# Fitting an antibody to a site with two opposite charges

How can one antibody complement both acidic and basic side chains? This site on a bacterial replication initiation protein posed that problem, with a pair of aspartates on a helix beside strands and a loop rich in lysine and arginine.

Target sequence: SSTYSIRMYELLQQFRSTGDRTIAIDDFRTMLAVEDKYQQFKDLNKMIIKPAIAELNEKSDLVVTVETIKKGRTVVALHFRFKEDKQIKMTI

Starting antibody Fv: VH: QVQLVQSGAEVKKPGASVKVSCKAFGYTFTDYNIHWVRQAPGQGLEWVGWIYPNNGNTNYAQKFQGRVTMTRDTSISTAYMELSRLRSDDTAVYYCARRDDDRHSLDIWGQGTMVTVSS VL: DIQMTQSPSSVSASVGDRVTIACRASESIYKYLNWYQQRPGKAPQLLIYAASSLQSGVPSRFSGSGSGTDFTLTINSLQPEDFATYYCQQDYGLTDTFGGGTKLEIK

Predicted starting complex, target first:
């Protein structure tokens, strides 16, 4: 599993009891240790976010979706929703 | 040339509503958030909320949830802020300001609209 | 909400002095910190964005620094037109907040 998928899994597990979390973009970058990479959101989404979510949905016990939250045209936060998939026992 | 022009001063009684307008000139109105910021006499600046005129999305400060409504009319490049159930501590100058997405800052401010709430 | 604390609330200084104003955020706002100047009876005007970048038309005697939670605005060689109130403002995430302001008065 990629380092980013593992970090995302650990991040989401902190909020397992609620099943969702809104995280500001710069906090997200800090938590995934990508502060200096993919400064444009489009690239961050393509290279990090989408692949990590895809891996979590394939190989982990979580089903994850993400929604962007914007201020004007700028993505300023991500709203993750996730739940445990009781039929899948794979781990990342 | 780029400017925001606000409606004139209002005097209201407690319990009433007020609607302040903010007309944009010299730029593409729908491309920039409009923020509303108020300032009570002798006090500091207090953020009320923003609207994105392109789609009408809003975000309000928690203090104003349930009392403020921000709207816009894109055909006349005008944003509005309506504050209901007014009380005396709503007396303030209300500013609109344009947010620059690239600089994450309020780069153009309207002249302000004085709203006085008194019995 | 992110709390923004400015200090001092007021400062007296003379023309030619150097003044430093502090702004602290209750949590990291990275570099999403702006400074505004407000002269009596006027709307605020943007001075500095992204913690340290000068807005167009702002004299070079103004400078900003900091990141994370601690930020400063410095005015070198004060001019008569600099006697005003200064506000910091965070633009992090969906919400904004302003500091309480610092009134700069002539000594």
């Amino acid at each position: 599993s990629s380092t980013y998928s593992i970090r995302m899994y650990e991040l989401l597990q902190q909020f397992r009891s609620t099943g969702d979390r809104t995280i500001a973009i710069d906090d997200f970058r800090t938590m995934l240790a990508v502060e200096d990479k993919y400064q444009q959101f489009k690239d961050l989404n393509k290279m990090i976010i989408k692949p990590a979510i895809a891996e979590l949905n394939e190989k982990s016990d979580l089903v994850v979706t993400v929604e962007t939250i914007k201020k004007g045209r700028t993505v300023v936060a991500l709203h993750f929703r996730f739940k445990e998939d009781k039929q899948i026992k794979m781990t990342i | 040339q780029v400017q925001l022009v606000q409606s004139g001063a209002e005097v209201k009684k407690p319990g009433a509503s007020v609607k302040v307008s903010c007309k944009a000139f010299g730029y593409t109105f729908t491309d920039y958030n409009i923020h509303w910021v108020r300032q009570a006499p002798g006090q500091g600046l207090e953020w009320v909320g923003w609207i994105y005129p392109n789609n009408g999305n809003t975000n309000y400060a928690q203090k104003f949830q349930g009392r403020v409504t921000m709207t816009r009319d894109t055909s006349i490049s005008t944003a509005y802020m309506e504050l209901s159930r007014l009380r005396s501590d709503d007396t303030a100058v209300y500013y609109c300001a344009r947010r620059d997405d690239d600089r994450h800052s309020l780069d153009i401010w309207g002249q302000g609209t004085m709203v006085t709430v008194s019995s | 909400d992110i709390q923004m604390t400015q200090s001092p609330s007021s400062v007296s200084a003379s023309v030619g002095d150097r003044v430093t104003i502090a702004c602290r955020a209750s949590e990291s706002i990275y570099k999403y910190l702006n400074w505004y100047q407000q002269r009596p009876g006027k709307a605020p005007q943007l001075l500095i964005y992204a913690a340290s970048s000068l807005q167009s038309g702002v004299p070079s005697r103004f400078s900003g620094s900091g990141s994370g939670t601690d930020f400063t605005l410095t005015i070198n060689s004060l001019q008569p037109e600099d006697f005003a109130t200064y506000y910091c403002q965070q633009d992090y995430g969906l919400t904004d907040t302003f500091g309480g302001g610092t009134k700069l008065e002539i000594k």

HC and LC mark the antibody's heavy and light chains, each numbered sequentially. All structures and changes in binding came from computation, not experiment. Each candidate was built on, and compared with, the best design so far, called the baseline.

## 1. HC R99S

HC Arg99 in CDR-H3 lay against target Lys71, although both are positive. Serine reduced predicted binding and left no reliable pose. The long side chain's packing may have outweighed the repulsion.

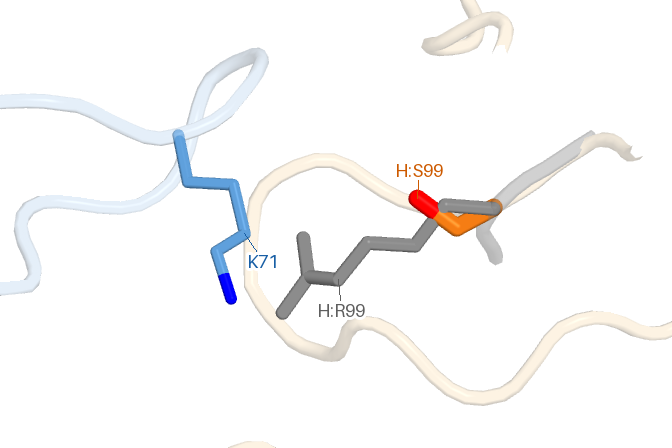
HC R99S overlaid on the earlier pose near target Lys71, with the old side chain gray, the new one orange and the target blue. Throughout, dashed lines are the polar contacts of just the one model drawn; only those that persist from model to model count as bonds in the text.

## 2. LC D96G

LC Asp96 in CDR-L3 formed a salt bridge with target Lys71. With glycine, predicted binding was reduced. The complex could not be modelled confidently, but losing the charge pair was a plausible cause.

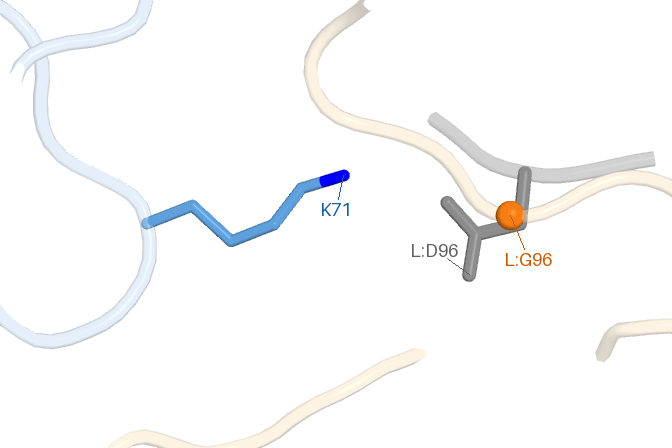
LC D96G overlaid on the earlier pose near target Lys71.

## 3. HC Y52W / LC T95S

HC Tyr52 in CDR-H2 rested on target Gly72, while LC Thr95 in CDR-L3 only grazed target Lys71. Predicted binding improved, and both mutations entered the baseline.

Tryptophan covered target Gly72 and Arg73, while serine remained peripheral. HC Asp101 gained a hydrogen bond to target Thr74, and LC Tyr30 lost its packing against target Asp27. The larger ring may have helped, but neither mutation was tested alone.

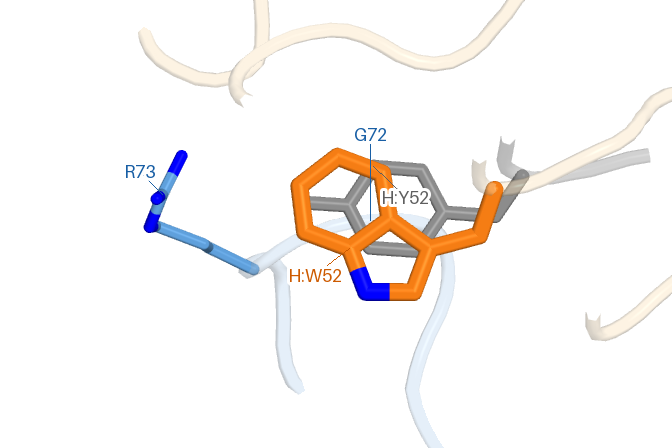
HC Y52W beside target Gly72 and Arg73.

## 4. HC W52Y / LC Y30R

HC Trp52 covered target Gly72 and Arg73. LC Tyr30 in CDR-L1 lay against target Asp26 and hydrogen-bonded to its backbone, as well as to target Asp27 and Thr30. Replacing both reduced predicted binding.

Arginine made a salt bridge with target Asp27 and kept the other contacts, but the HC lost packing against target Arg73 and a hydrogen bond to Thr74. The new charge pair apparently did not compensate.

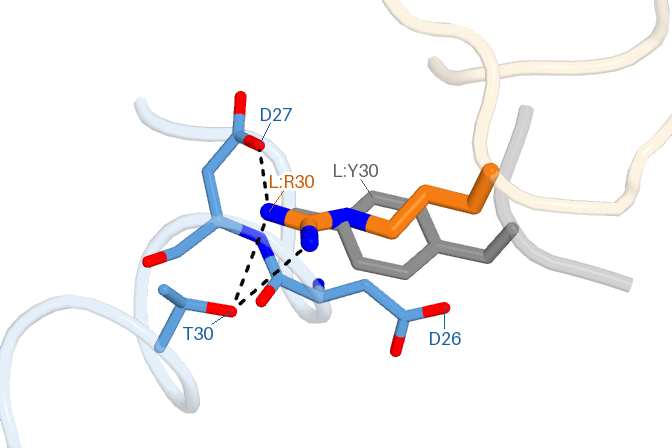
LC Y30R beside target Asp26, Asp27 and Thr30.

## 5. HC N33D / LC Y92K

HC Asn33 in CDR-H1 hydrogen-bonded to the backbone of target Gly72. LC Tyr92 in CDR-L3 touched target Ala24 and hydrogen-bonded to Asp27. This candidate improved predicted binding and became the baseline.

Aspartate kept the backbone bond, while lysine still touched target Ala24 and formed a salt bridge with Asp27. That bridge may explain the pair's gain, which came despite lost HC contacts with target Lys71 and Arg73.

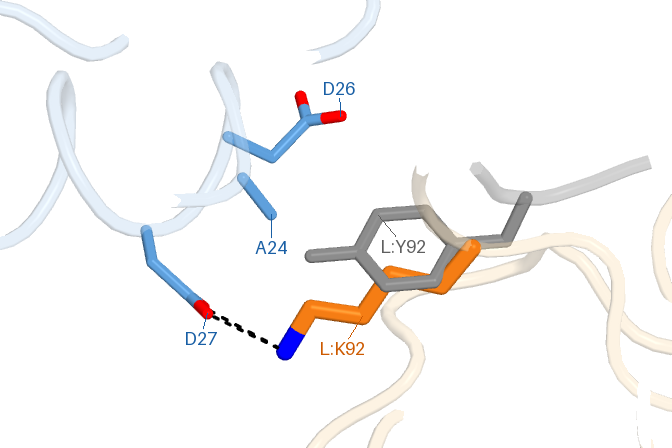
LC Y92K beside target Ala24, Asp26 and Asp27.

## 6. HC D33L

HC Asp33 held the hydrogen bond to the backbone of target Gly72. Leucine left predicted binding essentially unchanged and was not kept. It nestled against target Lys71 and Gly72, apparently trading a polar contact for packing of similar value.

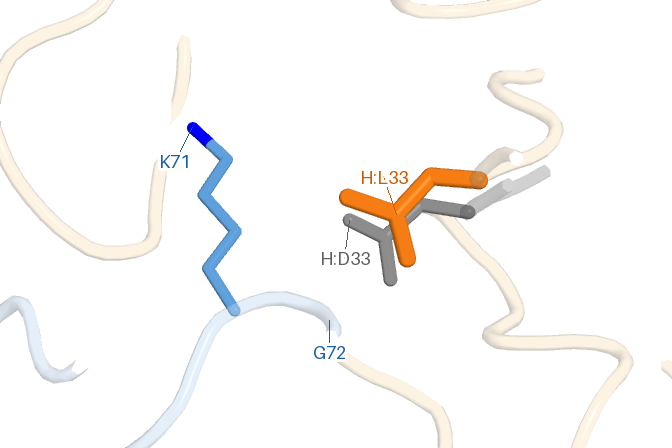
HC D33L beside target Lys71 and Gly72.

## 7. HC R99W / LC D91Y

Both original residues met target Lys71, HC Arg99 through packing and LC Asp91 in CDR-L3 through a salt bridge. Predicted binding was sharply reduced, and no dependable pose emerged. The two rings may have crowded the lysine while depriving it of an acidic partner.

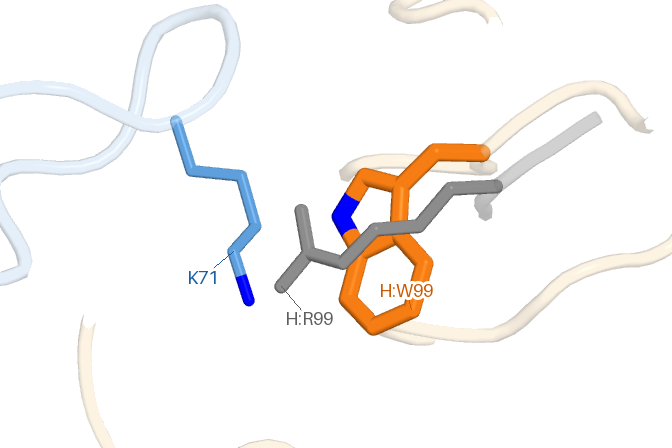
HC R99W near target Lys71.

## 8. HC W52H / LC L94Y

HC Trp52 spanned target Gly72 and Arg73, and LC Leu94 in CDR-L3 sat against target Ile69 and Val76. The pair greatly reduced predicted binding.

Of those target residues, histidine reached only Gly72 and tyrosine only Ile69. The target's Arg73 also lost a hydrogen bond with HC Asp31, though its backbone gained one with HC Asp101. Poorer packing at either position could have been responsible.

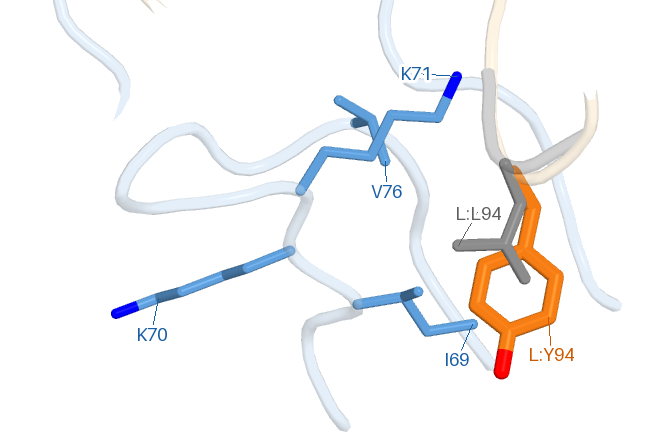
LC L94Y beside target Ile69, Lys70, Lys71 and Val76.

## 9. HC W50D

HC Trp50 in CDR-H2 pressed against target Lys71. Mutation to aspartate brought a large reduction in predicted binding. The new side chain scarcely reached the lysine, and the pose shifted. A complementary charge was seemingly no substitute for the ring's broad surface.

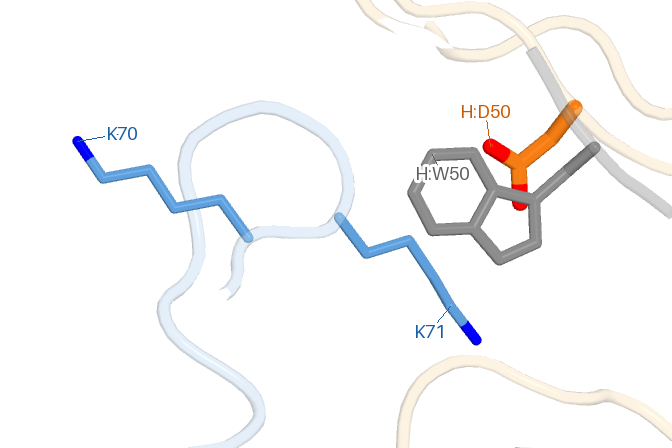
HC W50D near target Lys70 and Lys71.

## 10. HC D33N / HC W52Y

This candidate restored two starting residues, replacing HC Asp33, bonded to the backbone of target Gly72, and HC Trp52, lying over target Gly72 and Arg73. Predicted binding was about the same, so the baseline stayed.

Asparagine kept the hydrogen bond. The target's Arg73 lost its ring contact and its bond to the HC Asp31 backbone, suggesting that both were dispensable here.

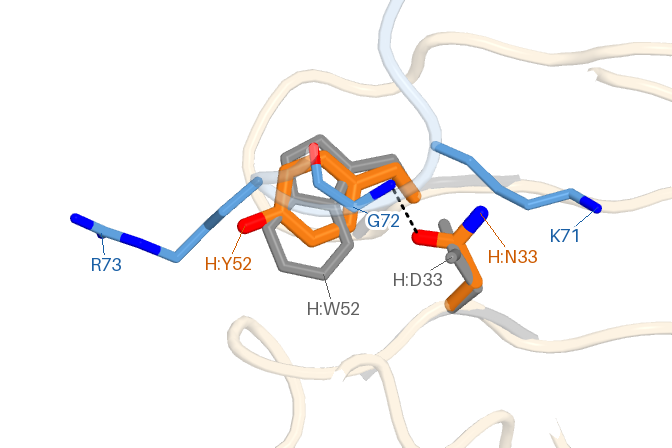
HC D33N / HC W52Y beside target Lys71, Gly72 and Arg73.

## 11. HC H104R

HC His104 in CDR-H3 had no consistent contact with the target. Arginine improved predicted binding and was carried forward.

The longer side chain reached target Thr74. In addition, HC Arg99 gained a hydrogen bond to the backbone of target Lys71, and HC Asp101 packed against target Arg73 and bonded to its backbone. The benefit probably combined direct contact with better seating of the whole loop.

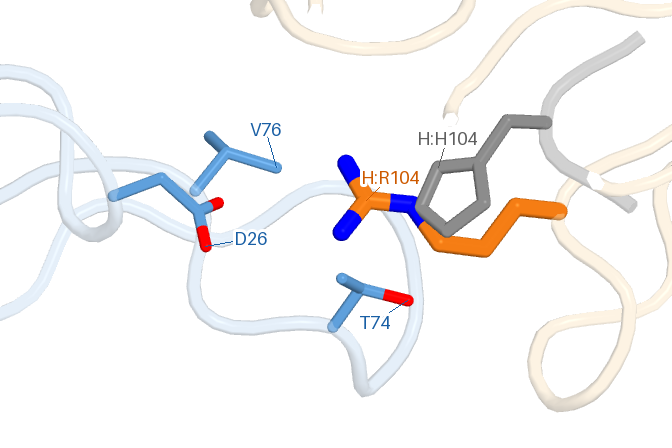
HC H104R near target Asp26, Thr74 and Val76.

## 12. HC D33N / HC W52Y

The same reversions were made on the new baseline, where HC Asp33 contacted target Lys71 and Gly72, and HC Trp52 covered target Gly72 and Arg73. Predicted binding was again essentially unchanged, and neither was adopted. Both restored residues contacted only target Gly72, so the wider contacts seemed to add little.

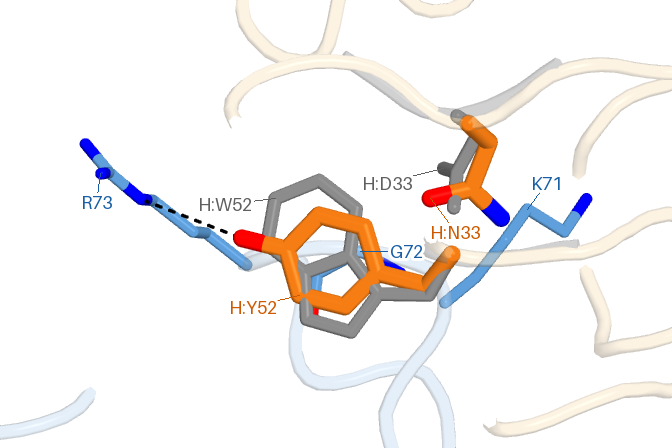
HC D33N / HC W52Y with target Lys71, Gly72 and Arg73.

## 13. HC W52D / LC Y32D

HC Trp52 lay over the target loop, while LC Tyr32 in CDR-L1 touched and hydrogen-bonded to target Asp26. With two aspartates, predicted binding was strongly reduced.

HC Asp52 made no lasting contact, and LC Asp32 placed a negative charge near target Asp26. Lost packing and repulsion were both plausible contributors.

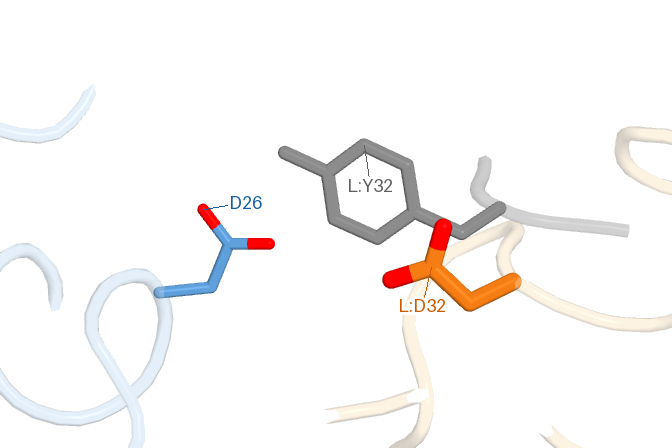
LC Y32D beside target Asp26.

## 14. LC Y30R

LC Tyr30, with its hydrogen bonds to target Asp27, Thr30 and the Asp26 backbone, was now mutated alone. Predicted binding was greatly reduced.

Arginine formed a salt bridge with target Asp26 but lost those hydrogen bonds and approached the positive target Arg29. LC Tyr32 also lost its bond to target Asp26. Although arginine sat differently in candidate 4, both results suggested that tyrosine fitted this helix better.

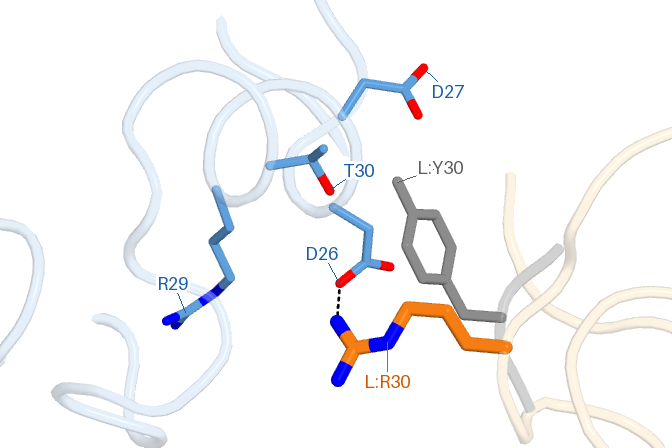
LC Y30R beside target Asp26, Asp27, Arg29 and Thr30.

## 15. HC W52F / LC K92R

HC Trp52 covered target Gly72 and Arg73, and LC Lys92 paired with target Asp27. These conservative mutations reduced predicted binding.

Both new residues kept those contacts, so the direct interactions did not explain the result. HC Asp101 lost its contacts with target Arg73, including a salt bridge, which may have outweighed gains elsewhere.

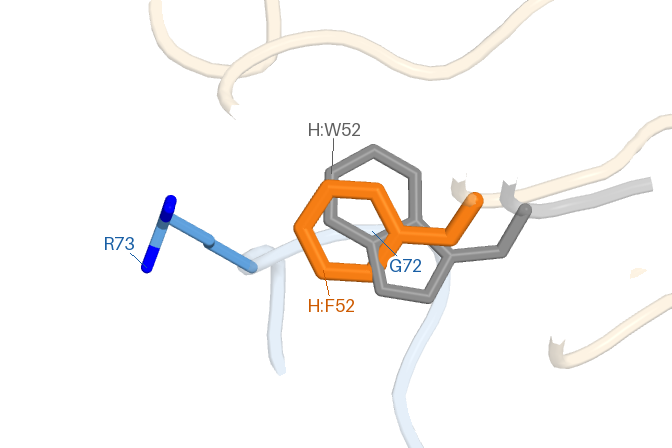
HC W52F beside target Gly72 and Arg73.

## The final design and its lessons

Candidate 11 was the best overall, with predicted binding greatly improved over the start. It carried HC N33D/Y52W/H104R and LC Y92K/T95S.

Final sequence: VH: QVQLVQSGAEVKKPGASVKVSCKAFGYTFTDYDIHWVRQAPGQGLEWVGWIWPNNGNTNYAQKFQGRVTMTRDTSISTAYMELSRLRSDDTAVYYCARRDDDRRSLDIWGQGTMVTVSS VL: DIQMTQSPSSVSASVGDRVTIACRASESIYKYLNWYQQRPGKAPQLLIYAASSLQSGVPSRFSGSGSGTDFTLTINSLQPEDFATYYCQQDKGLSDTFGGGTKLEIK

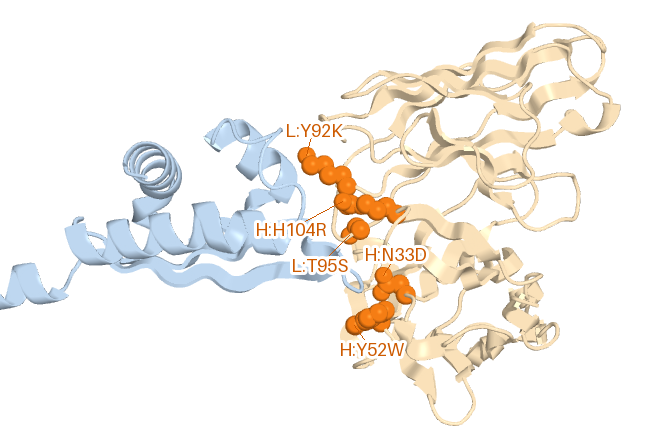
The final complex, with the target pale blue, the antibody pale orange and the mutated side chains as orange spheres.

The predictions favored surrounding target Lys71 with both charge and packing, from the acidic LC Asp91 and Asp96 and the large HC Trp50 and Arg99. Nearby, aliphatic LC Leu94 covered target Ile69 and Val76, acidic HC Asp101 paired with target Arg73, and the long HC Arg104 reached target Thr74.

On the acidic helix, they favored tyrosines at LC 30 and 32 and lysine at LC 92, although only LC 30 was tested alone. HC 33 tolerated aspartate, asparagine or leucine, and the best candidates had tryptophan or tyrosine at HC 52.

The changes to avoid were stripping packing or acidic partners from target Lys71, placing an acid beside target Asp26, and giving up a well-seated ring at HC 50 or LC 30 for a complementary charge.